Our target was a bacterial protein with an ArsR-type helix-turn-helix domain, a fold well known from DNA-binding regulators.

Here is the target sequence: MEDLDDVAAAIADPVRREILEVLRDRPLAARRIAERFPISRPAVSRHLRVLRECGLVHDTLTGRERLYRLDRAPFGELRAWLDRFAEPEPARQAETDDWGRRFDALETEVHRTRRDRHRGGTVPHRQEDTA

And here is our starting design, a 90-residue minibinder: PSDEEALREMKKFILEFIEKAEKEDGSNREYAIAQIDKLQKEFIELIKNPEKKQEIGKRMRKRAIVHLTNFFPDVADKFVEAAEELLANN

Modelled complex:
Amino acid sequence: MEDLDDVAAAIADPVRREILEVLRDRPLAARRIAERFPISRPAVSRHLRVLRECGLVHDTLTGRERLYRLDRAPFGELRAWLDRFAEPEPARQAETDDWGRRFDALETEVHRTRRDRHRGGTVPHRQEDTA
Amino acid sequence: PSDEEALREMKKFILEFIEKAEKEDGSNREYAIAQIDKLQKEFIELIKNPEKKQEIGKRMRKRAIVHLTNFFPDVADKFVEAAEELLANN
């Protein structure tokens, strides 16, 4: 639950969503990430720190540069939670998904990226939930 | 910097979070206040349980980074610095 809250907070910001999209394709240095946004280098650094603390990016020293890389593992809990609200398909058989096992499988997943968009505000829980 | 100085700075910046949140308008004010309240309770727990310094300090640091940076980035930076000083001391 705390990991779900942290990931939700991390992706609530449109700039952080866009950073994740940029990193989907390959690792990048902070300088290259910052070139994509009309914000200061300290602001980019803050975004990267939030993403790193949630486990969504990792930085490694490669040669003379520190490269940031997407890690999709923390999305597993969010994805499993969202799937609990998926509508049944009309032609599909009874739902037999074992999200526990799919969630476990995602923890070892190779890095993949997603697009992100800049949006203001932050809400830890989405209103589309039935809670 | 000693644990006492780091704790004094952490307390100072928690108070700054409170002051700024009281001036905040809009729909996110309640979320920020809830996070600051949790941070305040964690600080009290830390004072009462100094043997849990690493556990509680890391939790407080992560909260400031993940949940308070968007609202009060400058205060969050300063708080995180103080928390890191605390955690660096054994």

The site was mostly helical and rich in charge. The target offered acidic D6, D13 and E53, basic R16, R46 and R49, and nonpolar surface at V50 and C54. Bear in mind that every structure here was predicted, and every verdict on binding was drawn from those predictions rather than from experiment.

At the start, the binder's third helix paired R61 with target E53 and K62 with target D6. Along that helix, I65, V66 and T69 supplied packing, while H67 and N70 supplied hydrogen bonds. From its fourth helix, P73, D74 and D77 met target R46, with D77 also reaching target R49. Each round mutated the best design so far, which we'll call the template.

## Round 1

We began with R61I, F71L and P73N, and the modelled interface deteriorated sharply. Binder R61 had formed a salt bridge with target E53, P73 had rested against target R46, and F71 had no regular partner. The variant could not be placed reliably. Losing the charge pair or the rigid proline may have mattered, but their effects could not be separated.

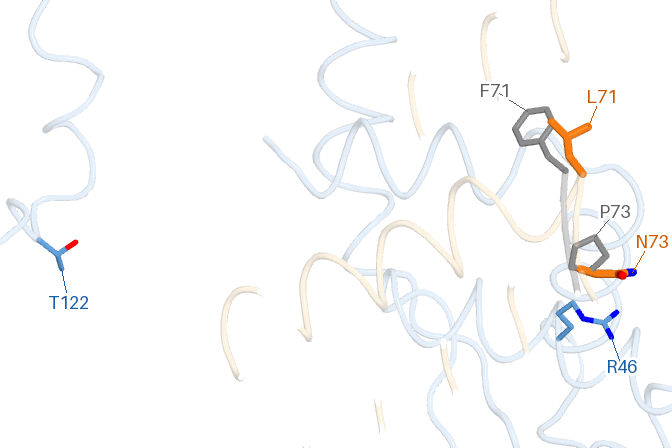
P73N and F71L with target R46 and T122, showing old side chains in gray, new ones in orange and target residues in blue. Dashes in these pictures mark polar contacts in a single prediction; only those that persist from model to model count as bonds in the text.

## Round 2

N28D, T69S and D74E gave a poorer predicted binder. Threonine 69 had leaned on target R46, whereas serine only grazed target V50. Glutamate 74 lost the aspartate's salt bridge to that same arginine, and the binder shifted. Position 28, in the second helix, stayed out of contact, so a looser hold on target R46 was one possible cause.

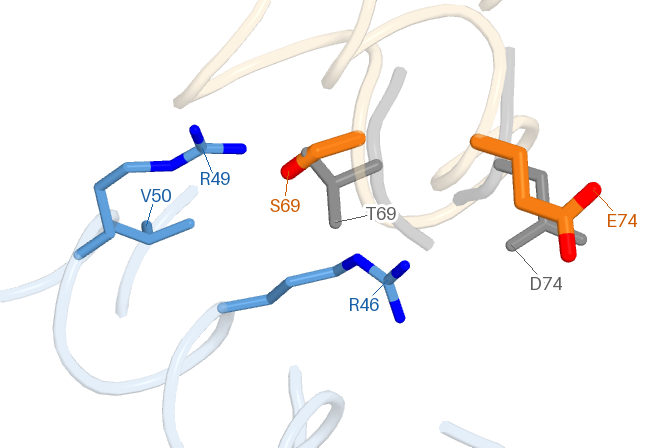
T69S and D74E beside target R46, R49 and V50.

## Round 3

With R61N, K62F and D77E, the design was far less likely to bind, by the model. No dependable arrangement emerged. The first two mutations removed positive charges facing target E53 and D6, and the third lengthened the acid serving target R46 and R49. Disturbing these salt bridges together was plausibly too much. The starting design remained the template.

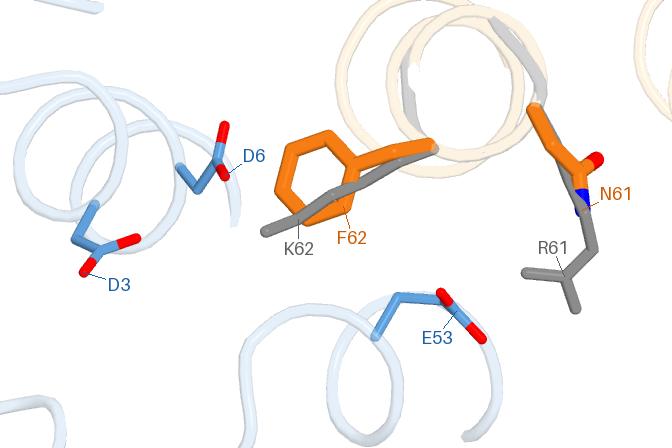
K62F and R61N, overlaid on the earlier pose, with target D3, D6 and E53.

## Round 4

Next came S27P, T69S and N70D, and the modelled interface improved. Asparagine 70 had hydrogen-bonded to target D13 and R16. Aspartate made a salt bridge with that arginine, a gain that may have outweighed sitting near the like charge of target D13.

Serine 69 left target R46 and only brushed target R49 and V50, while position 27 made no lasting contact. Notice that T69S had now appeared in both a setback and a gain, so its own effect was unclear. All three mutations entered the template.

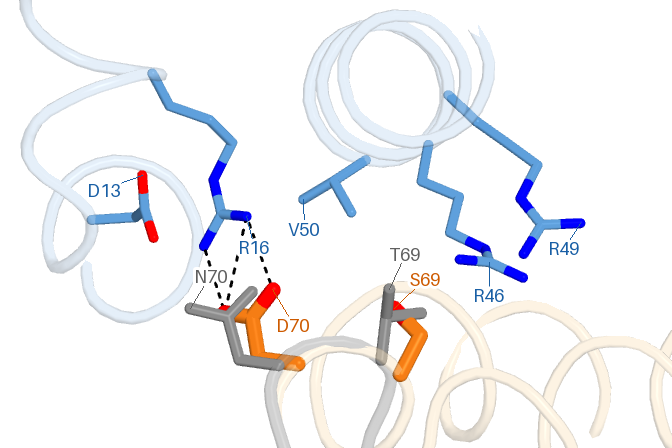
N70D and T69S among target D13, R16, R46, R49 and V50.

## Round 5

I18R, I44A and H67Y produced a better predicted binder, which became the template. Histidine 67 had lain against target D5 and hydrogen-bonded to target D6. Tyrosine did both, and also reached target A9 and bonded to the backbone of target D6. Binder K62 and V66 stopped packing against that aspartate. Since positions 18 and 44 lay outside the interface, the longer, hydroxyl-tipped ring was the likeliest explanation, though it was not tested alone.

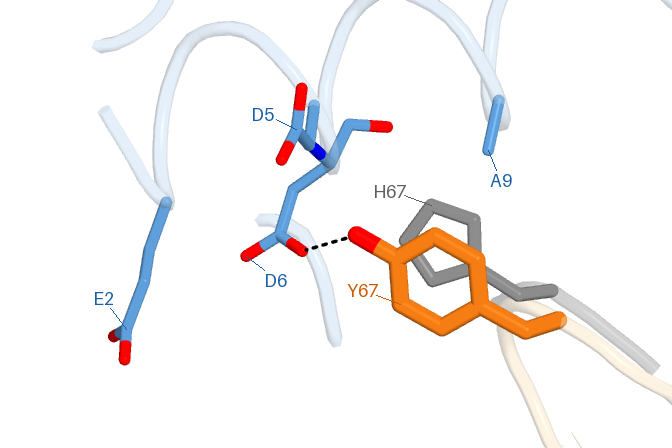
H67Y with target E2, D5, D6 and A9.

## Round 6

After K62A, D70Q and D77N, the modelled interface deteriorated badly. Each mutation neutralized a residue that had been salt-bridged: 62 to target D6, 70 to target R16, and 77 to target R46 and R49. The model found no convincing placement, suggesting that amides and a methyl group could not stand in for those charges.

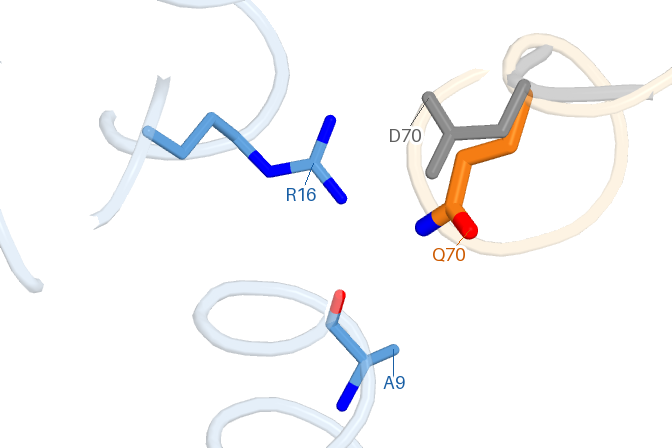
D70Q, superimposed on the earlier pose, with target A9 and R16.

## Round 7

K38M, V66E and D77N made a much poorer predicted binder, with no trustworthy position on the target. Valine 66 had nestled against target C54, and glutamate would bring a negative charge to that nonpolar spot, close to target acids. Asparagine 77 again removed the charge facing target R46 and R49. Either could explain the result, whereas binder K38 had no stable contact to lose.

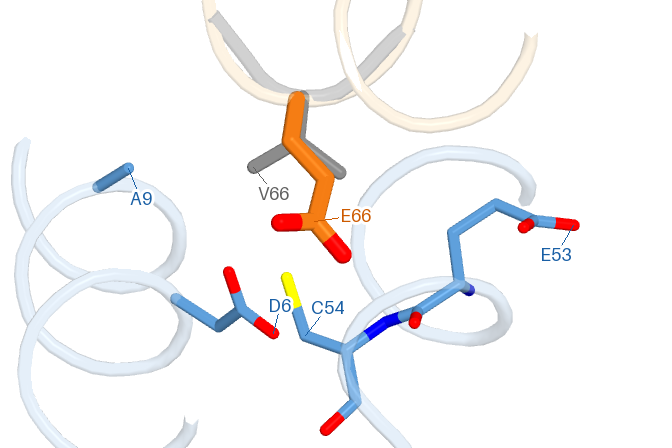
V66E, set onto the earlier pose, with target D6, A9, E53 and C54.

## Round 8

The combination of K41V, I65R and D77E was far less likely to bind, by the model. Binder K41 was away from the interface, but I65 had spanned target R49, V50 and E53. Arginine would replace that compact hydrophobic group with a long, charged one beside a target arginine. This, or the longer acid at binder position 77, may be why the docking became uncertain.

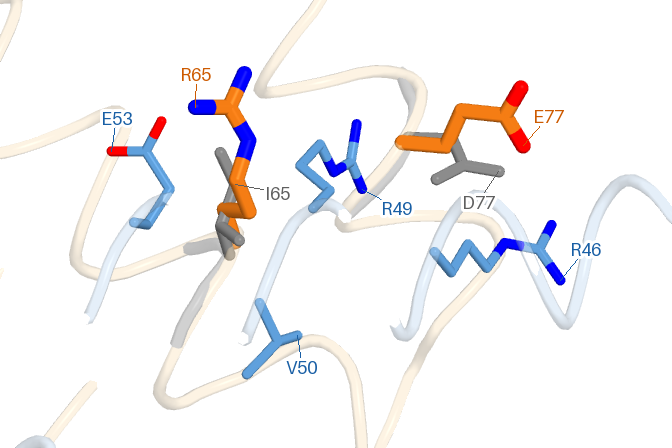
I65R and D77E, overlaid on the earlier pose, with target R46, R49, V50 and E53.

## Round 9

Then came R61N, P73A and D77L, and the modelled interface deteriorated severely. The original residues had engaged target E53, R46 and R49, while the variant had no well-defined binding mode. Leucine is roughly the shape of aspartate but cannot pair with an arginine's charge, so the fourth helix may have lost its grip, especially with its proline also gone.

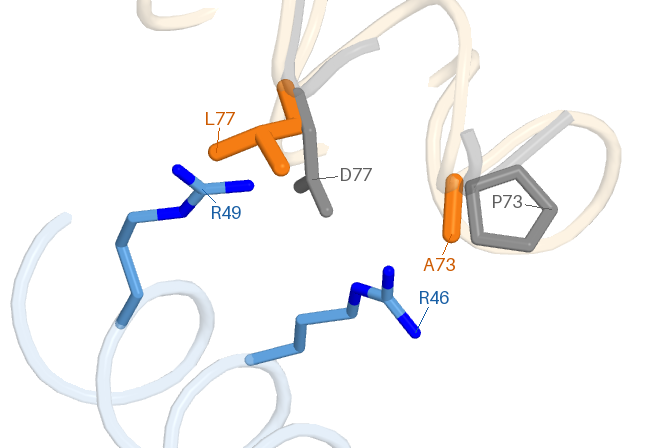
D77L and P73A, placed on the earlier pose, with target R46 and R49.

## Round 10

V66I, D77L and V80P yielded a far poorer predicted binder, which the model could not position with confidence. Isoleucine 66 was a modest enlargement next to target C54. The stronger suspects were leucine 77, which gave up the salt bridges to target R46 and R49, and proline 80. Valine there had only skimmed target R49, but a proline inside a helix tends to disrupt it.

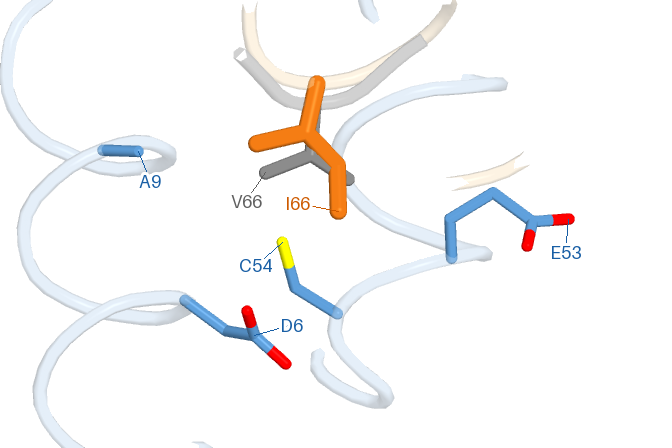
V66I, superimposed on the earlier pose, with target D6, A9, E53 and C54.

## Round 11

With R61L, V66I and D74E, the design was more likely to bind, by the model, and it became the template. Where valine 66 had packed only against target C54, isoleucine also reached target D6 and E53. Binder K62 settled against those same acids, and binder S69 gained a hydrogen bond to target R49.

There were costs. Leucine 61 let go of target E53, glutamate 74 traded a salt bridge for a faint touch on target R46, and binder Y67 lost its packing against target D5. Evidently the salt bridges from 61 and 74 were dispensable here, perhaps because a snugger fit compensated.

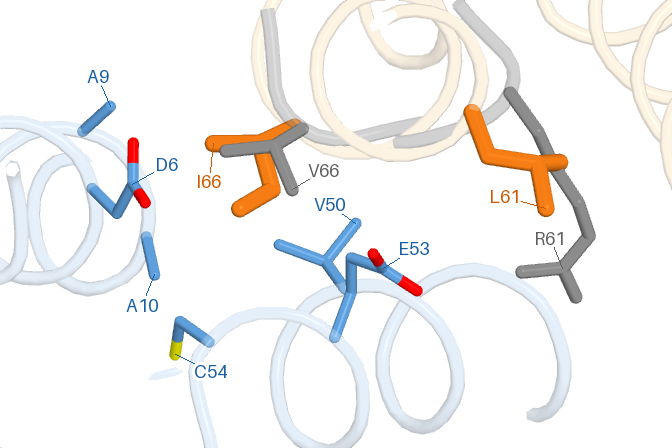
V66I and R61L with target D6, A9, A10, V50, E53 and C54.

## Round 12

A6L, Y67H and D70S made the modelled interface deteriorate greatly. Histidine 67 touched target D5 and bonded to target D6, but lacked tyrosine's backbone hydrogen bonds and its reach to target A9. Serine 70 offered target R16 only a hydrogen bond, and binder position 6 remained out of contact.

The binder moved, losing the K62 packing and the S69 hydrogen bond. A new salt bridge from binder E84 to target R49 apparently could not make up the difference.

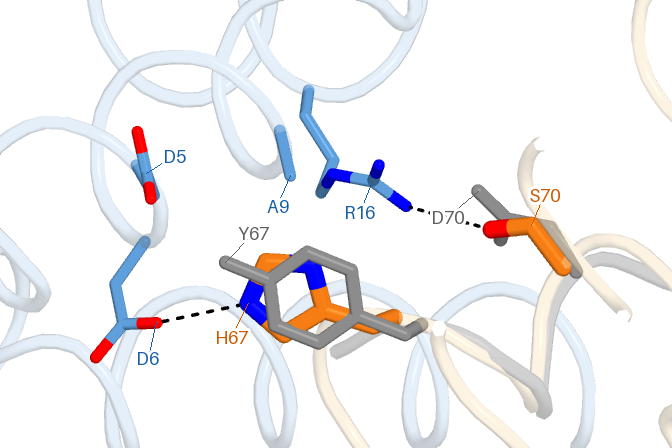
Y67H and D70S beside target D5, D6, A9 and R16.

## Round 13

I65R, D70Q and D77E left the design much less likely to bind, by the model. No credible complex formed. Binder I65 had covered the surface around target V50, D70 had paired with target R16, and D77 with target R46 and R49. Each substitution had featured in an earlier setback, but always in company, so the blame could not be assigned.

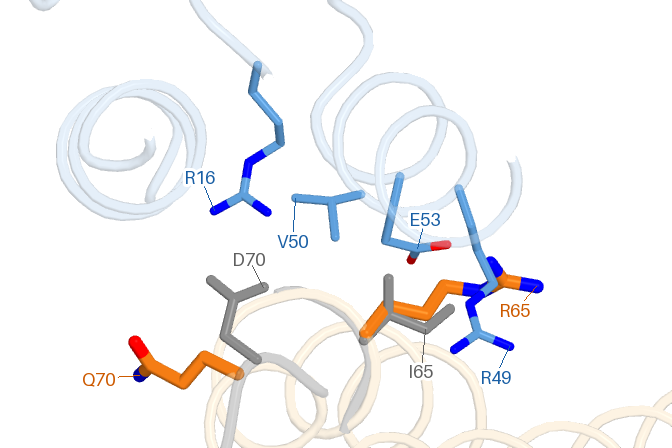
D70Q and I65R, overlaid on the earlier pose, with target R16, R49, V50 and E53.

## Round 14

Three neighbours changed in I65V, I66K and Y67W, giving a much poorer predicted binder whose placement was unresolved. Valine shortened the side chain over target V50, lysine put a charge where isoleucine had met target C54, and tryptophan replaced the tyrosine bonded to target D5 and D6 with a bulkier ring lacking a hydroxyl. Together they probably spoiled the third helix's close fit.

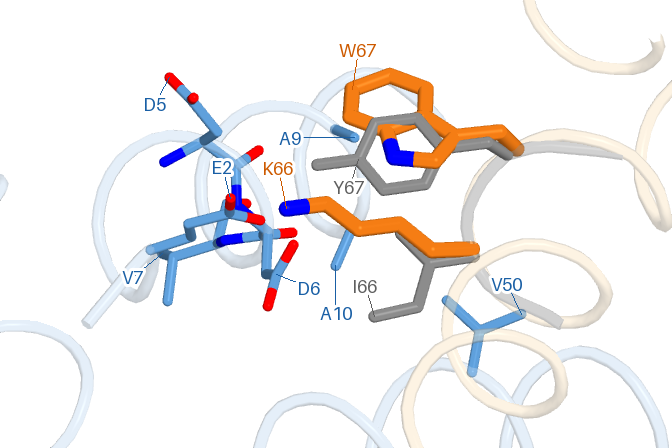
Y67W and I66K, set onto the earlier pose, with target D5, D6, A9, A10 and V50.

## Round 15

Under K62R, D70N and P73L, the modelled interface deteriorated steeply. Locally, things looked reasonable: arginine 62 bridged target D6 and E53, and leucine 73 still lay against target R46. But asparagine 70 exchanged its salt bridge for hydrogen bonds to target R16 and the backbone of target A9. The binder also shifted, and its S69 and D77 lost their bonds to target R49. Those losses seemed to outweigh the added charge pair.

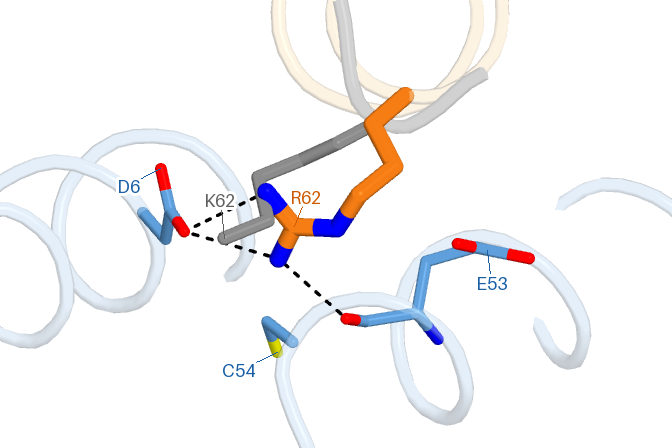
K62R with target D6, E53 and C54.

## Round 16

The variant carrying I65V, D70V and D77G was far less likely to bind, by the model, and had no reliable orientation. It removed the aspartates facing target R16, R46 and R49 and trimmed the side chain over target V50. Lost charge pairing was a reasonable explanation, and flexible glycine may also have loosened the fourth helix.

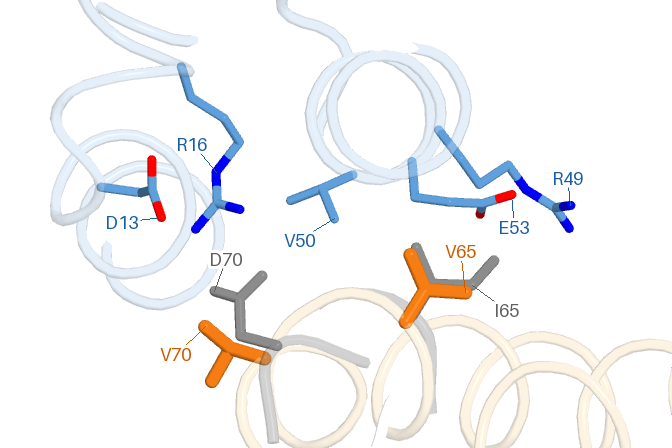
I65V and D70V, placed on the earlier pose, with target D13, R16, R49, V50 and E53.

## Round 17

K62V, S69T and D70N resulted in a far poorer predicted binder. Valine 62 touched target E53 but gave up the salt bridge to target D6. Threonine 69 returned to target R46, dropping the hydrogen bond to target R49, and asparagine 70 went back to hydrogen-bonding with target D13 and R16. Although binder K58 gained a salt bridge to target E53, the lost pairings probably mattered more.

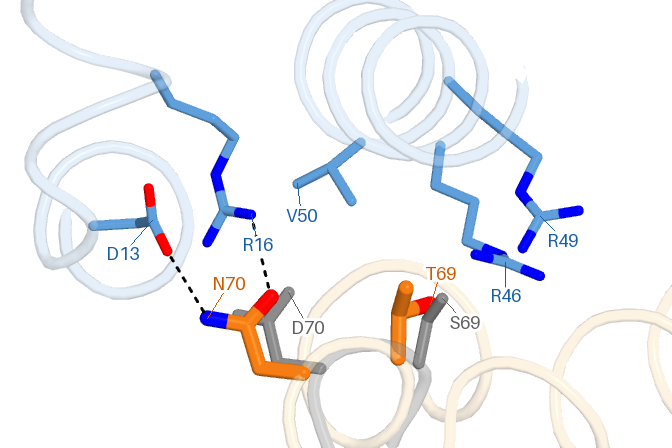
D70N and S69T among target D13, R16, R46, R49 and V50.

## What the predictions favor

The best design overall came from round 11. It carried I18R, S27P, I44A, R61L, V66I, H67Y, T69S, N70D and D74E, and was a far better predicted binder than the start, with a confidently modelled interface.

Here is its sequence: PSDEEALREMKKFILEFREKAEKEDGPNREYAIAQIDKLQKEFAELIKNPEKKQEIGKRMLKRAIIYLSDFFPEVADKFVEAAEELLANN

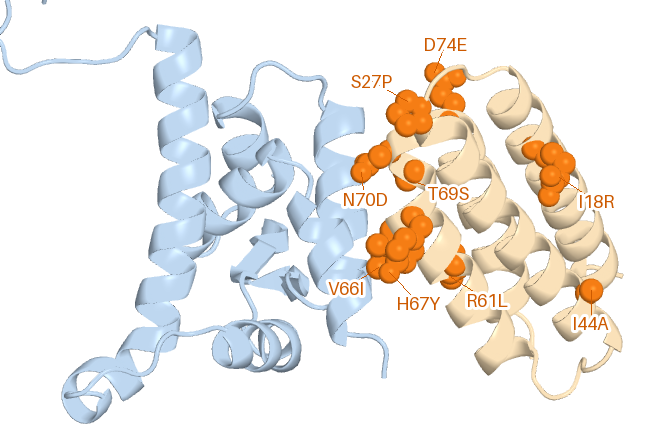
The final complex, with the target in pale blue, the binder in pale orange and side chains that differ from the start as orange spheres.

So what does this target want? Because mutations always came in groups, our answers are inferences. On the binder's third helix, the predictions favor branched hydrophobic residues at 65 and 66, here isoleucines covering target V50, C54 and their neighbours. They favor tyrosine at 67, reaching target A9 and the backbone of target D5 and D6, and a small serine at 69 that can bond to target R49.

Around that core, they favor matched charges: lysine 62 for target D6, aspartate 70 for target R16, and aspartate 77 for target R46 and R49, with proline 73 resting on target R46. The binder's original salt bridges from 61 and 74 could be spared.

The predictions argue against charges at binder positions 65 and 66, neutralizing 70, and replacing aspartate 77. Every variant altered at 77, even to glutamate, was far less likely to bind, by the model.